# Self-test: fitting a nanobody to a mixed-charge surface

How does a binder settle on a surface where positive and negative side chains sit almost side by side? On this target, lysines and an arginine lie close to aspartates, with aromatic rings and small polar residues between them. A charge that suits one neighbor may repel the next, so each charged side chain needs the right partner, and the uncharged ones must fill the gaps.

The target is a DUF6883 domain-containing protein from Gammaproteobacteria. The binder is a nanobody, a single antibody domain that makes contact mainly through three loops: CDR1, CDR2 and CDR3. Every structure and every binding verdict here comes from computation; none has been measured at the bench.

Target sequence: MVANAGKTAGKAESSIPDKLSGPTENWKKYTHAETVAQTSATGRLVNADKAVIDPSKITSYALNPEHPKGGDKARVFQSALGYNQSNAADLIAKVQAGAKTSPVKMGSSDKFGQRMTIDMTITGPNGKTAIVRTGWIYDVGSTTPRLTTIYVNK

Starting nanobody: QVQLQESGGGLVQAGGSLRLSCAASGTTDKIDRMGWYRQAPGKERELVAGIYSSGVTNYADSVKGRFTISRDNAKNTVYLQMNSLKPEDTAVYYCAVEVLRGGPYFDEYPYWGQGTQVTVSS

Predicted complex (target, then binder):
Amino acid sequence: MVANAGKTAGKAESSIPDKLSGPTENWKKYTHAETVAQTSATGRLVNADKAVIDPSKITSYALNPEHPKGGDKARVFQSALGYNQSNAADLIAKVQAGAKTSPVKMGSSDKFGQRMTIDMTITGPNGKTAIVRTGWIYDVGSTTPRLTTIYVNK
Amino acid sequence: QVQLQESGGGLVQAGGSLRLSCAASGTTDKIDRMGWYRQAPGKERELVAGIYSSGVTNYADSVKGRFTISRDNAKNTVYLQMNSLKPEDTAVYYCAVEVLRGGPYFDEYPYWGQGTQVTVSS
Repeated sequence: MVANAGKTAGKAESSIPDKLSGPTENWKKYTHAETVAQTSATGRLVNADKAVIDPSKITSYALNPEHPKGGDKARVFQSALGYNQSNAADLIAKVQAGAKTSPVKMGSSDKFGQRMTIDMTITGPNGKTAIVRTGWIYDVGSTTPRLTTIYVNK
Repeated sequence: QVQLQESGGGLVQAGGSLRLSCAASGTTDKIDRMGWYRQAPGKERELVAGIYSSGVTNYADSVKGRFTISRDNAKNTVYLQMNSLKPEDTAVYYCAVEVLRGGPYFDEYPYWGQGTQVTVSS
């Protein structure tokens, strides 16, 4: 929550609440550094509604049991939650929703950007529940997060 | 190792256009994401645009509607069409590619080009 700056009584001063209610057209335009700081301070992924998810990272990799590097992930998704390539859309939708609502853990920062993880409790098509770990990055200079990795966290 | 060959930079008047290209070679691993970053003097490097092999893209807000990223998967080449250029677009533009290698938290490892200068005169 927010504190206000002190204001003189009786003047037409703005007591703009700490909820970011300045000029409406511009209050949402954070720099990269401000976006990272806000995500760290709130524990929520800023701009999660604009997050970039390449569906093929899920359909062609994480849920593909024949992928040379991703096959073990796919087998765990199937056994733990009942996900496979045929129902990937449900997983993608839950990841999109979870990015908006789940707590963020800040990770490393380097010349490539700010990395983060979000653990999501997901009930899968087989009725079982597990924690799905998702990895995210704000690329250097960017305010929009993108998915970098996904797997069932055991 | 991955080698990146950038081309297409130069001097252009405001309102003009340039097209950047970057060809990647030297790897048998899949190049999953290709992109462009830029760095102006005295500023931090920033993302301009990225594109996955699937065709999914993301853009910096400052270039949406003016720049278009595309790629040719057969040639492992990424392009940036830059229209309606402004003096604020002046920077060294760096190609970057992300190669799928696997790992516990991050499946991709990025490589950077040497950069090509874009100068937009008013």

Numbering runs sequentially along each chain shown. On the target, the positive side chains are K57, K69, K73 and R146, the negative ones D54 and D139, and the nearby rings Y61, F112 and Y151. Cover each answer and guess first.

## Trial 1: Y52K/D107E

Q: Y52 sits in CDR2 and D107 in CDR3. What happens when they become lysine and glutamate?

A: Computed binding goes down sharply, and the starting design stays the best so far. Y52 had packed against target D54 and hydrogen-bonded to R146, while D107 had paired with K73 and touched Y61 and T149. The variant has no reliable modelled placement, so its new contacts can't be read. One likely factor is that lysine lacks tyrosine's ring and hydroxyl.

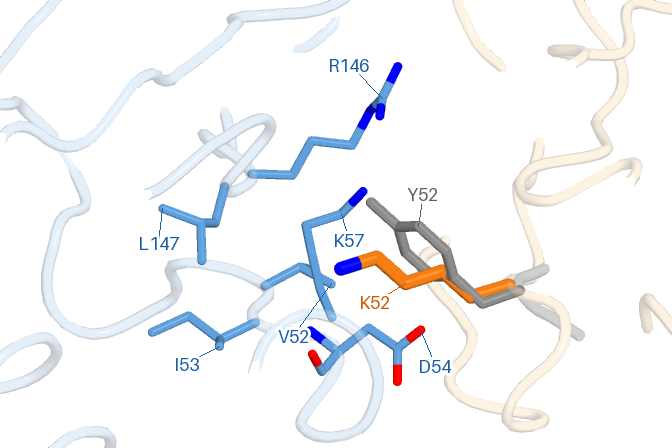
Y52K laid onto the earlier design's pose, near target D54, K57 and R146, with the old side chain gray, the new one orange and the target's residues blue. These views use one predicted model apiece and draw its polar contacts as dashes; the text goes by what most predictions agree on, which may be fewer bonds.

## Trial 2: L100A/P104N

Q: Both residues are in CDR3. How does trimming L100 to alanine, with asparagine replacing P104, turn out?

A: This pair is disfavored by the calculation, and neither mutation is kept. L100 had packed against target Y61; A100 only grazes Y61 and K69. N104 gains packing on Y151, and the whole pose shifts. Alanine's smaller side chain probably fills less space beside Y61, though the shared change leaves the blame undivided.

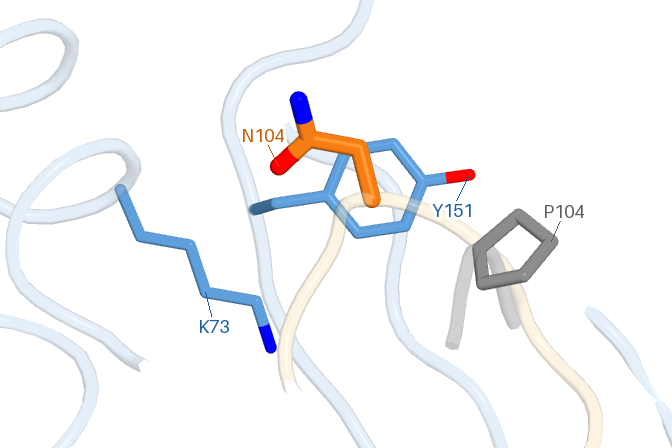
P104N near target K73 and Y151.

## Trial 3: R33Y/L100A

Q: R33, in CDR1, becomes tyrosine while L100 again becomes alanine. Does the model prefer the result?

A: No, the modelled interaction gets weaker, and the best design so far is unchanged. R33 had formed a salt bridge with target D139 while lying against R146, a like charge. Y33 still packs on R146 but has no charge to offer D139, which may explain the loss. A100 keeps some contact with Y61 this time.

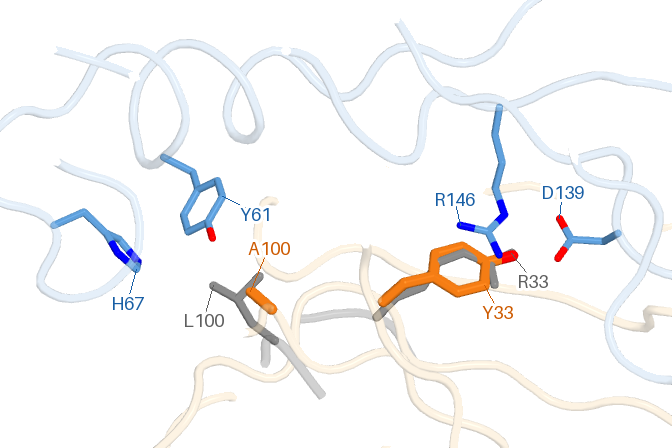
R33Y and L100A near target Y61, D139 and R146.

## Trial 4: Y52H/G102K

Q: Histidine replaces Y52 in CDR2, and lysine replaces G102 in CDR3. What is the verdict?

A: The variant is far less likely to bind, by the model, so both mutations are dropped. Y52's contacts with target D54 and R146 can no longer be relied on, because the prediction finds no trustworthy pose. G102 had only brushed Y61. Histidine keeps a ring but not tyrosine's hydroxyl, a possible part of the problem.

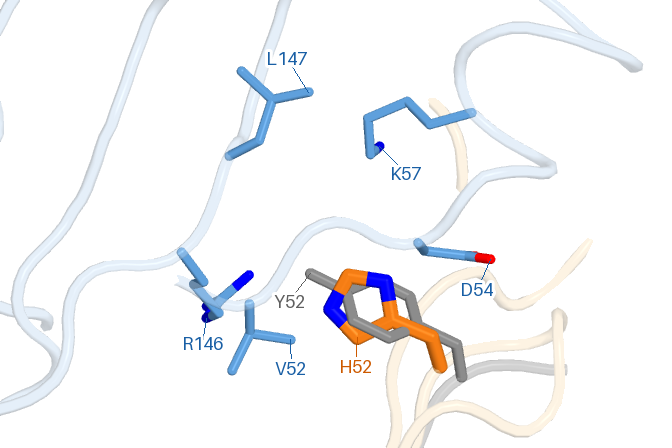
Y52H laid onto the earlier design's pose, near target D54, K57 and R146.

## Trial 5: Y105L/P110I

Q: Two CDR3 residues, Y105 and P110, become leucine and isoleucine. Do these greasy side chains serve as well?

A: They are predicted to impair binding severely, and the starting design remains the one to beat. Y105 had packed against target Y151, and P110 against F112. With the variant's placement uncertain, neither new contact can be judged. The loss of an aromatic ring at 105 may matter, but the pair can't be separated.

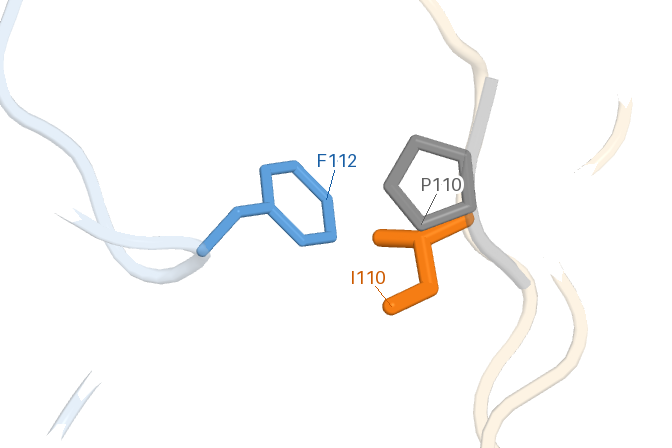
P110I laid onto the earlier design's pose, near target F112.

## Trial 6: Y52A/F106M

Q: Y52 is cut back to alanine, and F106 in CDR3 becomes methionine. What follows?

A: Computed binding drops by a wide margin; nothing is carried forward. Alanine has neither the ring nor the hydroxyl that Y52 used against target D54 and R146, a plausible cause. F106 had made only slight contact with T148 and T149. The model again gives no dependable pose.

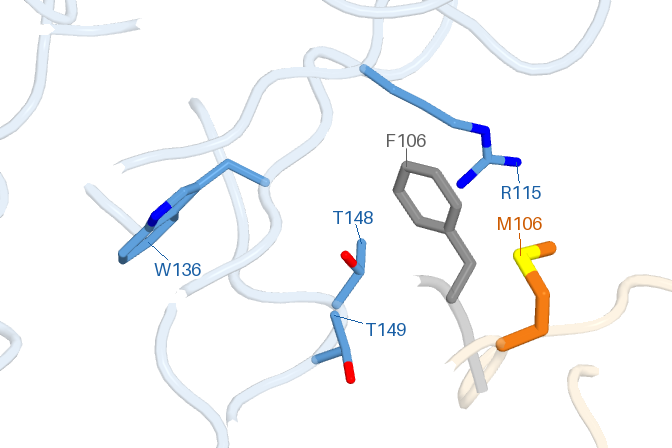
F106M near target R115, T148 and T149.

## Trial 7: D29N/E108K

Q: D29 in CDR1 loses its charge as asparagine, and E108 in CDR3 has its charge reversed as lysine. How does the model respond?

A: It disfavors the change, and both acids stay in the best design so far. D29 had bridged to target K69, and E108 to K57. N29 now barely meets K69, and K108 has no lasting contact. Two attractions between opposite charges are gone, which probably contributes, in shares this trial can't assign.

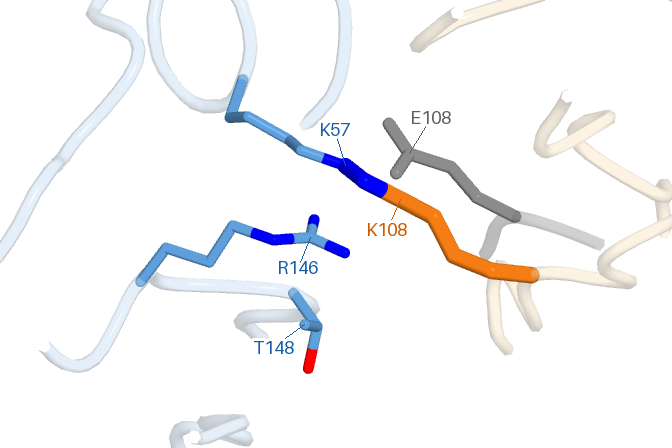
E108K near target K57, R146 and T148.

## Trial 8: S54A/P104L

Q: S54, in CDR2, loses its hydroxyl as alanine, while P104 in CDR3 becomes leucine. Better or worse?

A: Worse: the modelled interaction weakens, and the pair is set aside. S54 had hydrogen-bonded to target D54, whereas A54 only skims D54 and S56. Residue 104 has slight contact with Y151 before and after. The missing hydroxyl is a reasonable suspect, since alanine's side chain can't form that bond.

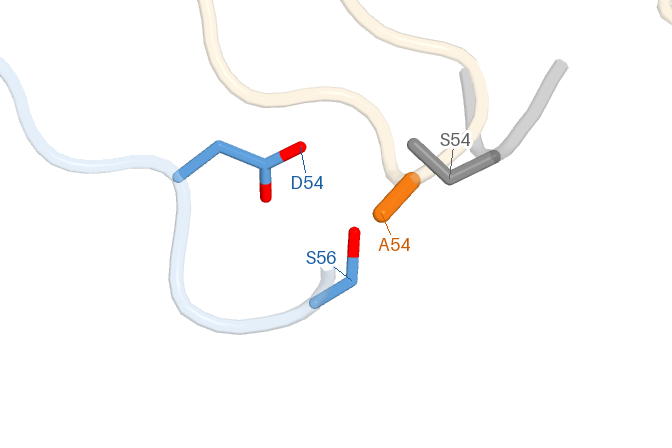
S54A near target D54 and S56.

## Trial 9: K30T/Y105W

Q: K30 in CDR1 becomes threonine, and Y105 in CDR3 becomes tryptophan. Is the exchange worthwhile?

A: This pair is favored by the calculation, so T30 and W105 both enter the best design so far. Neither K30 nor T30 holds a steady contact here. W105 still packs against target Y151, as Y105 did, the pose shifts, and D107 gains packing on T149. These modest changes don't show which mutation helps.

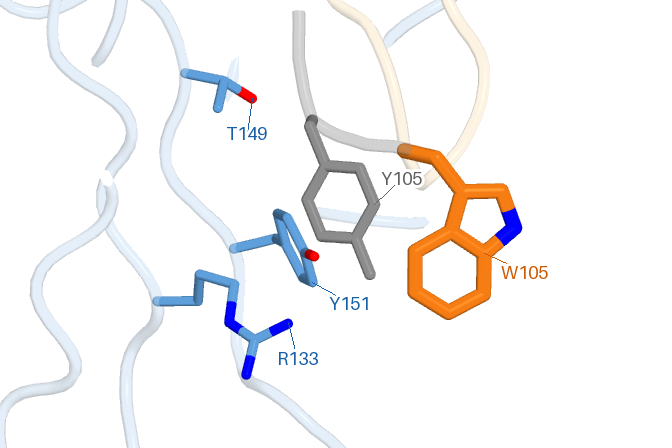
Y105W near target T149 and Y151.

## Trial 10: W105Y/E108P

Q: Starting now from T30 and W105, position 105 returns to tyrosine and E108 becomes proline. What does the model say?

A: Binding is predicted to improve again, and Y105 and P108 are carried forward beside T30. That is surprising on contacts alone. E108 had bridged to target K57 and R146, and P108 keeps only the packing on T148. Y105 loses its steady contact, and D107 its contacts with T149. The pose shifts, but the contacts listed don't explain the gain.

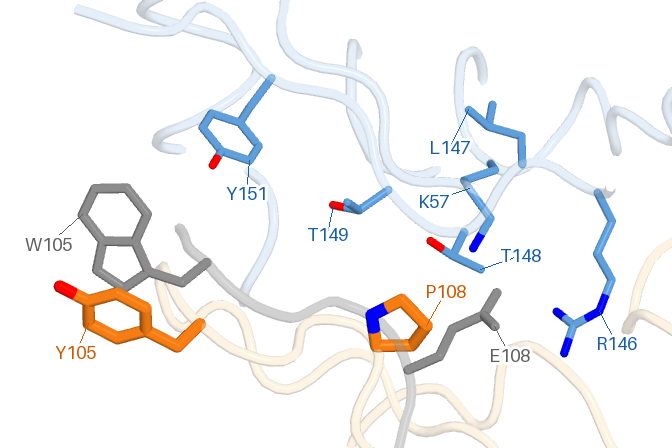
E108P and W105Y near target K57, R146, T148 and Y151.

## Trial 11: T30S/L100I

Q: Two conservative swaps come next: T30 to serine in CDR1 and L100 to isoleucine in CDR3. Are they harmless?

A: Not by this prediction: computed binding goes down, and T30 and L100 stay. T30 had hydrogen-bonded to target H67, and S30 holds no steady contact. I100 touches Y61, H67 and K69, more than L100 did. Yet D107 loses both Y61 and its salt bridge with K73, a likely cost.

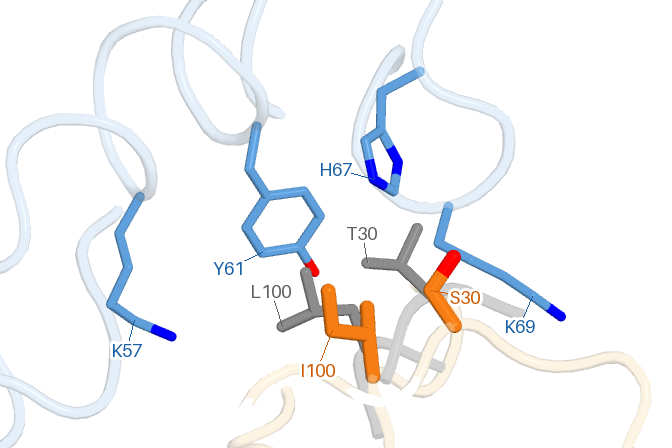
L100I and T30S near target Y61, H67 and K69.

## Trial 12: Y52L/N58V

Q: In CDR2, Y52 becomes leucine and N58 becomes valine. Can plain hydrophobic bulk stand in?

A: The model is strongly against it, and the best design so far keeps Y52 and N58. Y52 had contacted target D54 and R146; N58 had barely met D139. No credible pose emerges for the variant. Leucine has bulk but no hydroxyl to hydrogen-bond with R146, which may be one reason.

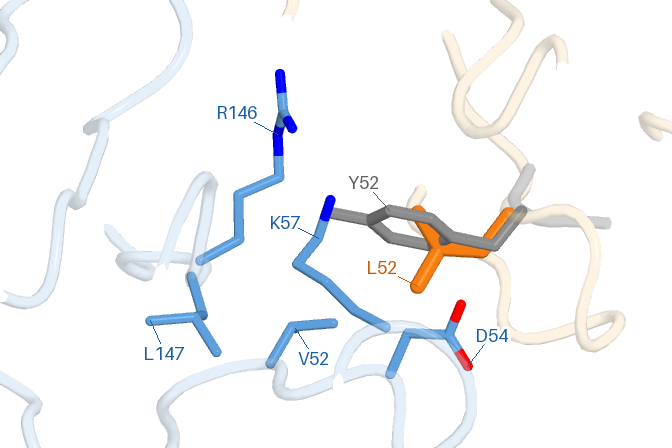
Y52L laid onto the earlier design's pose, near target D54, K57 and R146.

## Trial 13: T30K/R33Y

Q: Within CDR1, T30 goes back to lysine and R33 becomes tyrosine. Which way does the verdict fall?

A: The variant is less likely to bind, by the model, and neither mutation is adopted. K30 barely reaches target H67. Y33 hydrogen-bonds to R146 and packs on it, but the salt bridge with D139 is gone. New packing by N58, P104 and Y105 doesn't make up the difference, and D107 loses Y61 and K73. Losing charge pairs is the simplest inference.

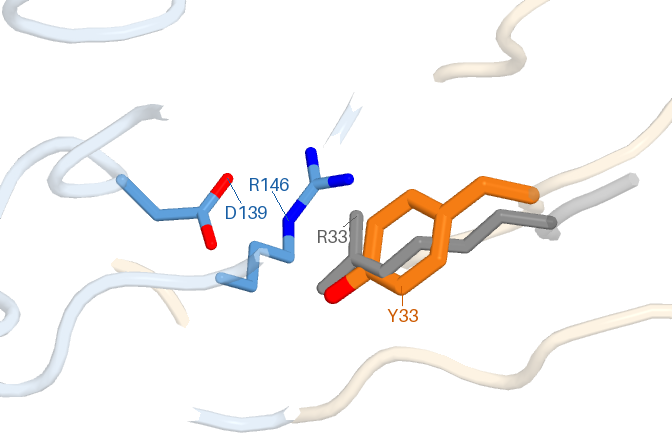
R33Y near target D139 and R146.

## Trial 14: L100A/D107G

Q: Two CDR3 side chains shrink, L100 to alanine and D107 to glycine. How much does it matter?

A: A great deal: binding is predicted to be badly impaired, so L100 and D107 remain. A100 still packs against target Y61. D107 had packed on and hydrogen-bonded to Y61 and bridged to K73, while G107 only grazes T148 and T149. Glycine has no side chain to replace those contacts, a probable reason.

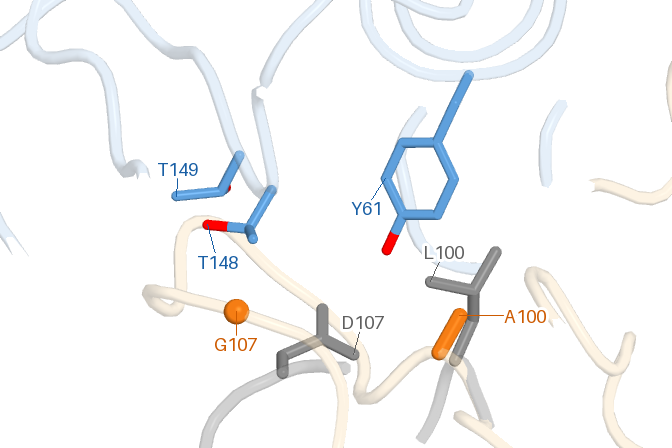
D107G and L100A near target Y61, T148 and T149, with the old binder laid onto the new pose.

## Trial 15: S54L/V56F

Q: CDR2 gains bulk as S54 becomes leucine and V56 becomes phenylalanine. Does extra surface help?

A: Computed binding falls steeply, and S54 and V56 are retained. F56 spreads its packing from target D54 to V52, I53 and P55, and L54 packs on S56. Even so, S54's hydrogen bond to D54 disappears, the pose shifts, and D107 lets go of Y61. Added packing apparently doesn't repay the lost polar contacts.

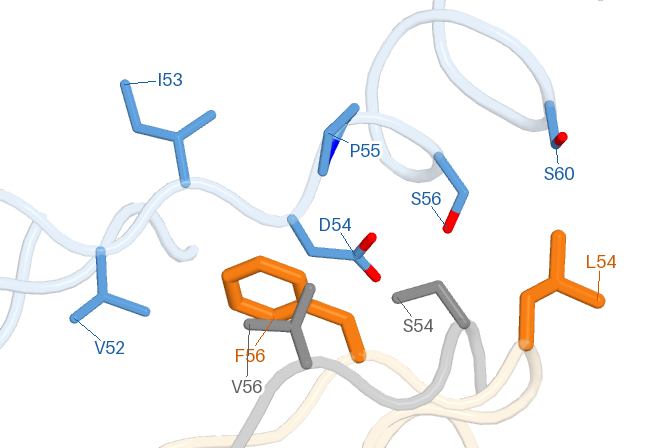
V56F and S54L near target V52, D54, P55 and S56.

## Trial 16: L100I/D107Q

Q: L100 becomes isoleucine, and D107 becomes glutamine, polar but uncharged. What is the outcome?

A: The calculation disfavors this pair, leaving the best design so far in place. I100 packs on target Y61 just as L100 did. Q107 packs on T149 instead of holding Y61 and K73. Being neutral, glutamine can't form a salt bridge with K73, which may account for some of the loss.

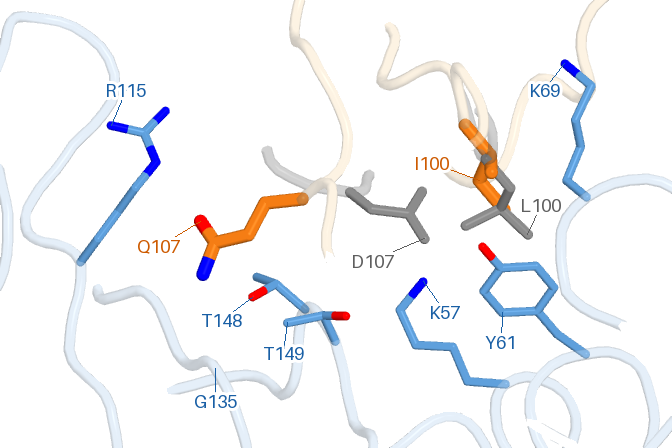
D107Q and L100I near target Y61, K69, T148 and T149.

## Trial 17: Y52N/P104L

Q: Y52 becomes asparagine in CDR2, and P104 becomes leucine in CDR3. Is a small polar side chain enough at 52?

A: Apparently not: the modelled interaction becomes much weaker, and both mutations are discarded. Y52's contacts with target D54 and R146 have no dependable replacement, as the pose is unresolved. P104 had only brushed Y151. Asparagine is polar but has no aromatic ring, a possible shortcoming.

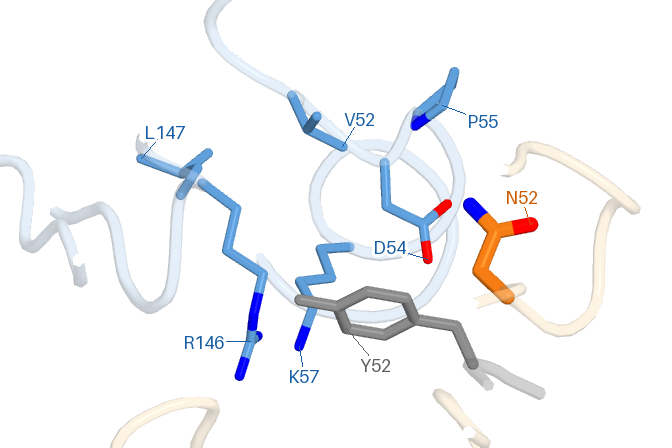
Y52N near target D54, K57 and R146.

## Trial 18: T30I/D107L

Q: Hydrophobic side chains replace T30 in CDR1 and D107 in CDR3. What does the model make of them?

A: It rates the variant far less likely to bind, and T30 and D107 stay. I30 barely touches target H67 and P68, without T30's hydrogen bond to H67. L107 packs on T149 but gives up Y61 and the salt bridge with K73. Y105 regains Y151, evidently too little. Leucine's lack of charge offers a partial explanation.

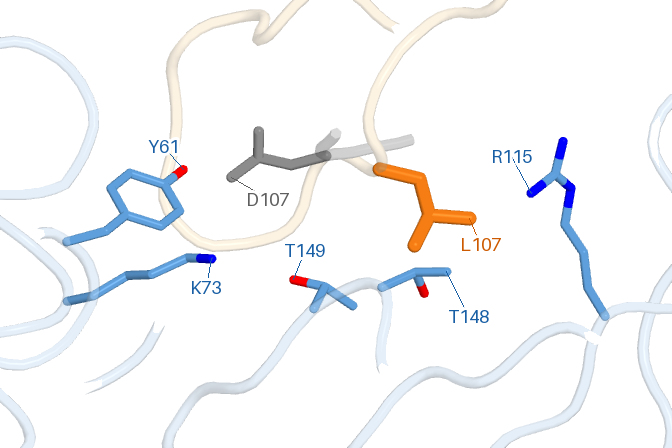
D107L near target Y61, K73, T148 and T149.

## The overall best design

The best design overall is the one set in trial 10. It differs from the start by K30T and E108P, with Y105 back to its original tyrosine. Its computed binding is far stronger than the starting design's, and its modelled interface is confident.

Final nanobody: QVQLQESGGGLVQAGGSLRLSCAASGTTDTIDRMGWYRQAPGKERELVAGIYSSGVTNYADSVKGRFTISRDNAKNTVYLQMNSLKPEDTAVYYCAVEVLRGGPYFDPYPYWGQGTQVTVSS

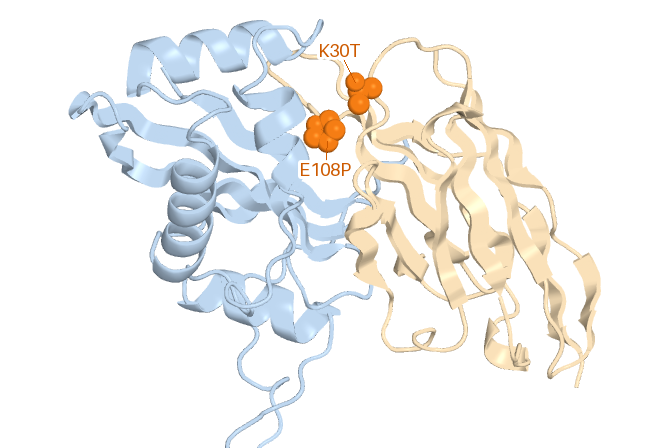
The whole final complex, with the target pale blue, the binder pale orange and the side chains that differ from the start shown as orange spheres.

## What this target wants from a binder

The predictions favor a tyrosine at binder position 52, where it meets target D54 and R146. Lysine, histidine, alanine, leucine and asparagine all fare far worse there, though always alongside a second mutation.

They also favor matched charges. D107 faces K73, and glutamate, glycine, glutamine and leucine all do worse in its place, again in pairs. R33 faces D139, and tyrosine loses that bridge both times. D29 faces K69, with a single paired trial behind it. Not every salt bridge is essential, however: E108 gives way to proline in a favored pair, while lysine there belongs to a disfavored one.

Smaller polar side chains have a place too. S54 suits D54, and both replacements lose its hydrogen bond. T30 reaches H67 in the final design, and serine, lysine and isoleucine all appear in weaker pairs. L100 fits beside Y61, and neither alanine nor isoleucine improves on it in any pair tried. At 105, tyrosine and tryptophan both occur in favored designs, so the preference between them is unsettled; leucine appears only in a poor pair.

What to avoid, by these predictions, is removing the charges that face K73 or D139, replacing Y52, or adding bulk in CDR2 at the expense of polar contacts. More contact isn't automatically better. Because every trial changes two residues, these remain leads for single-mutation tests, not settled rules.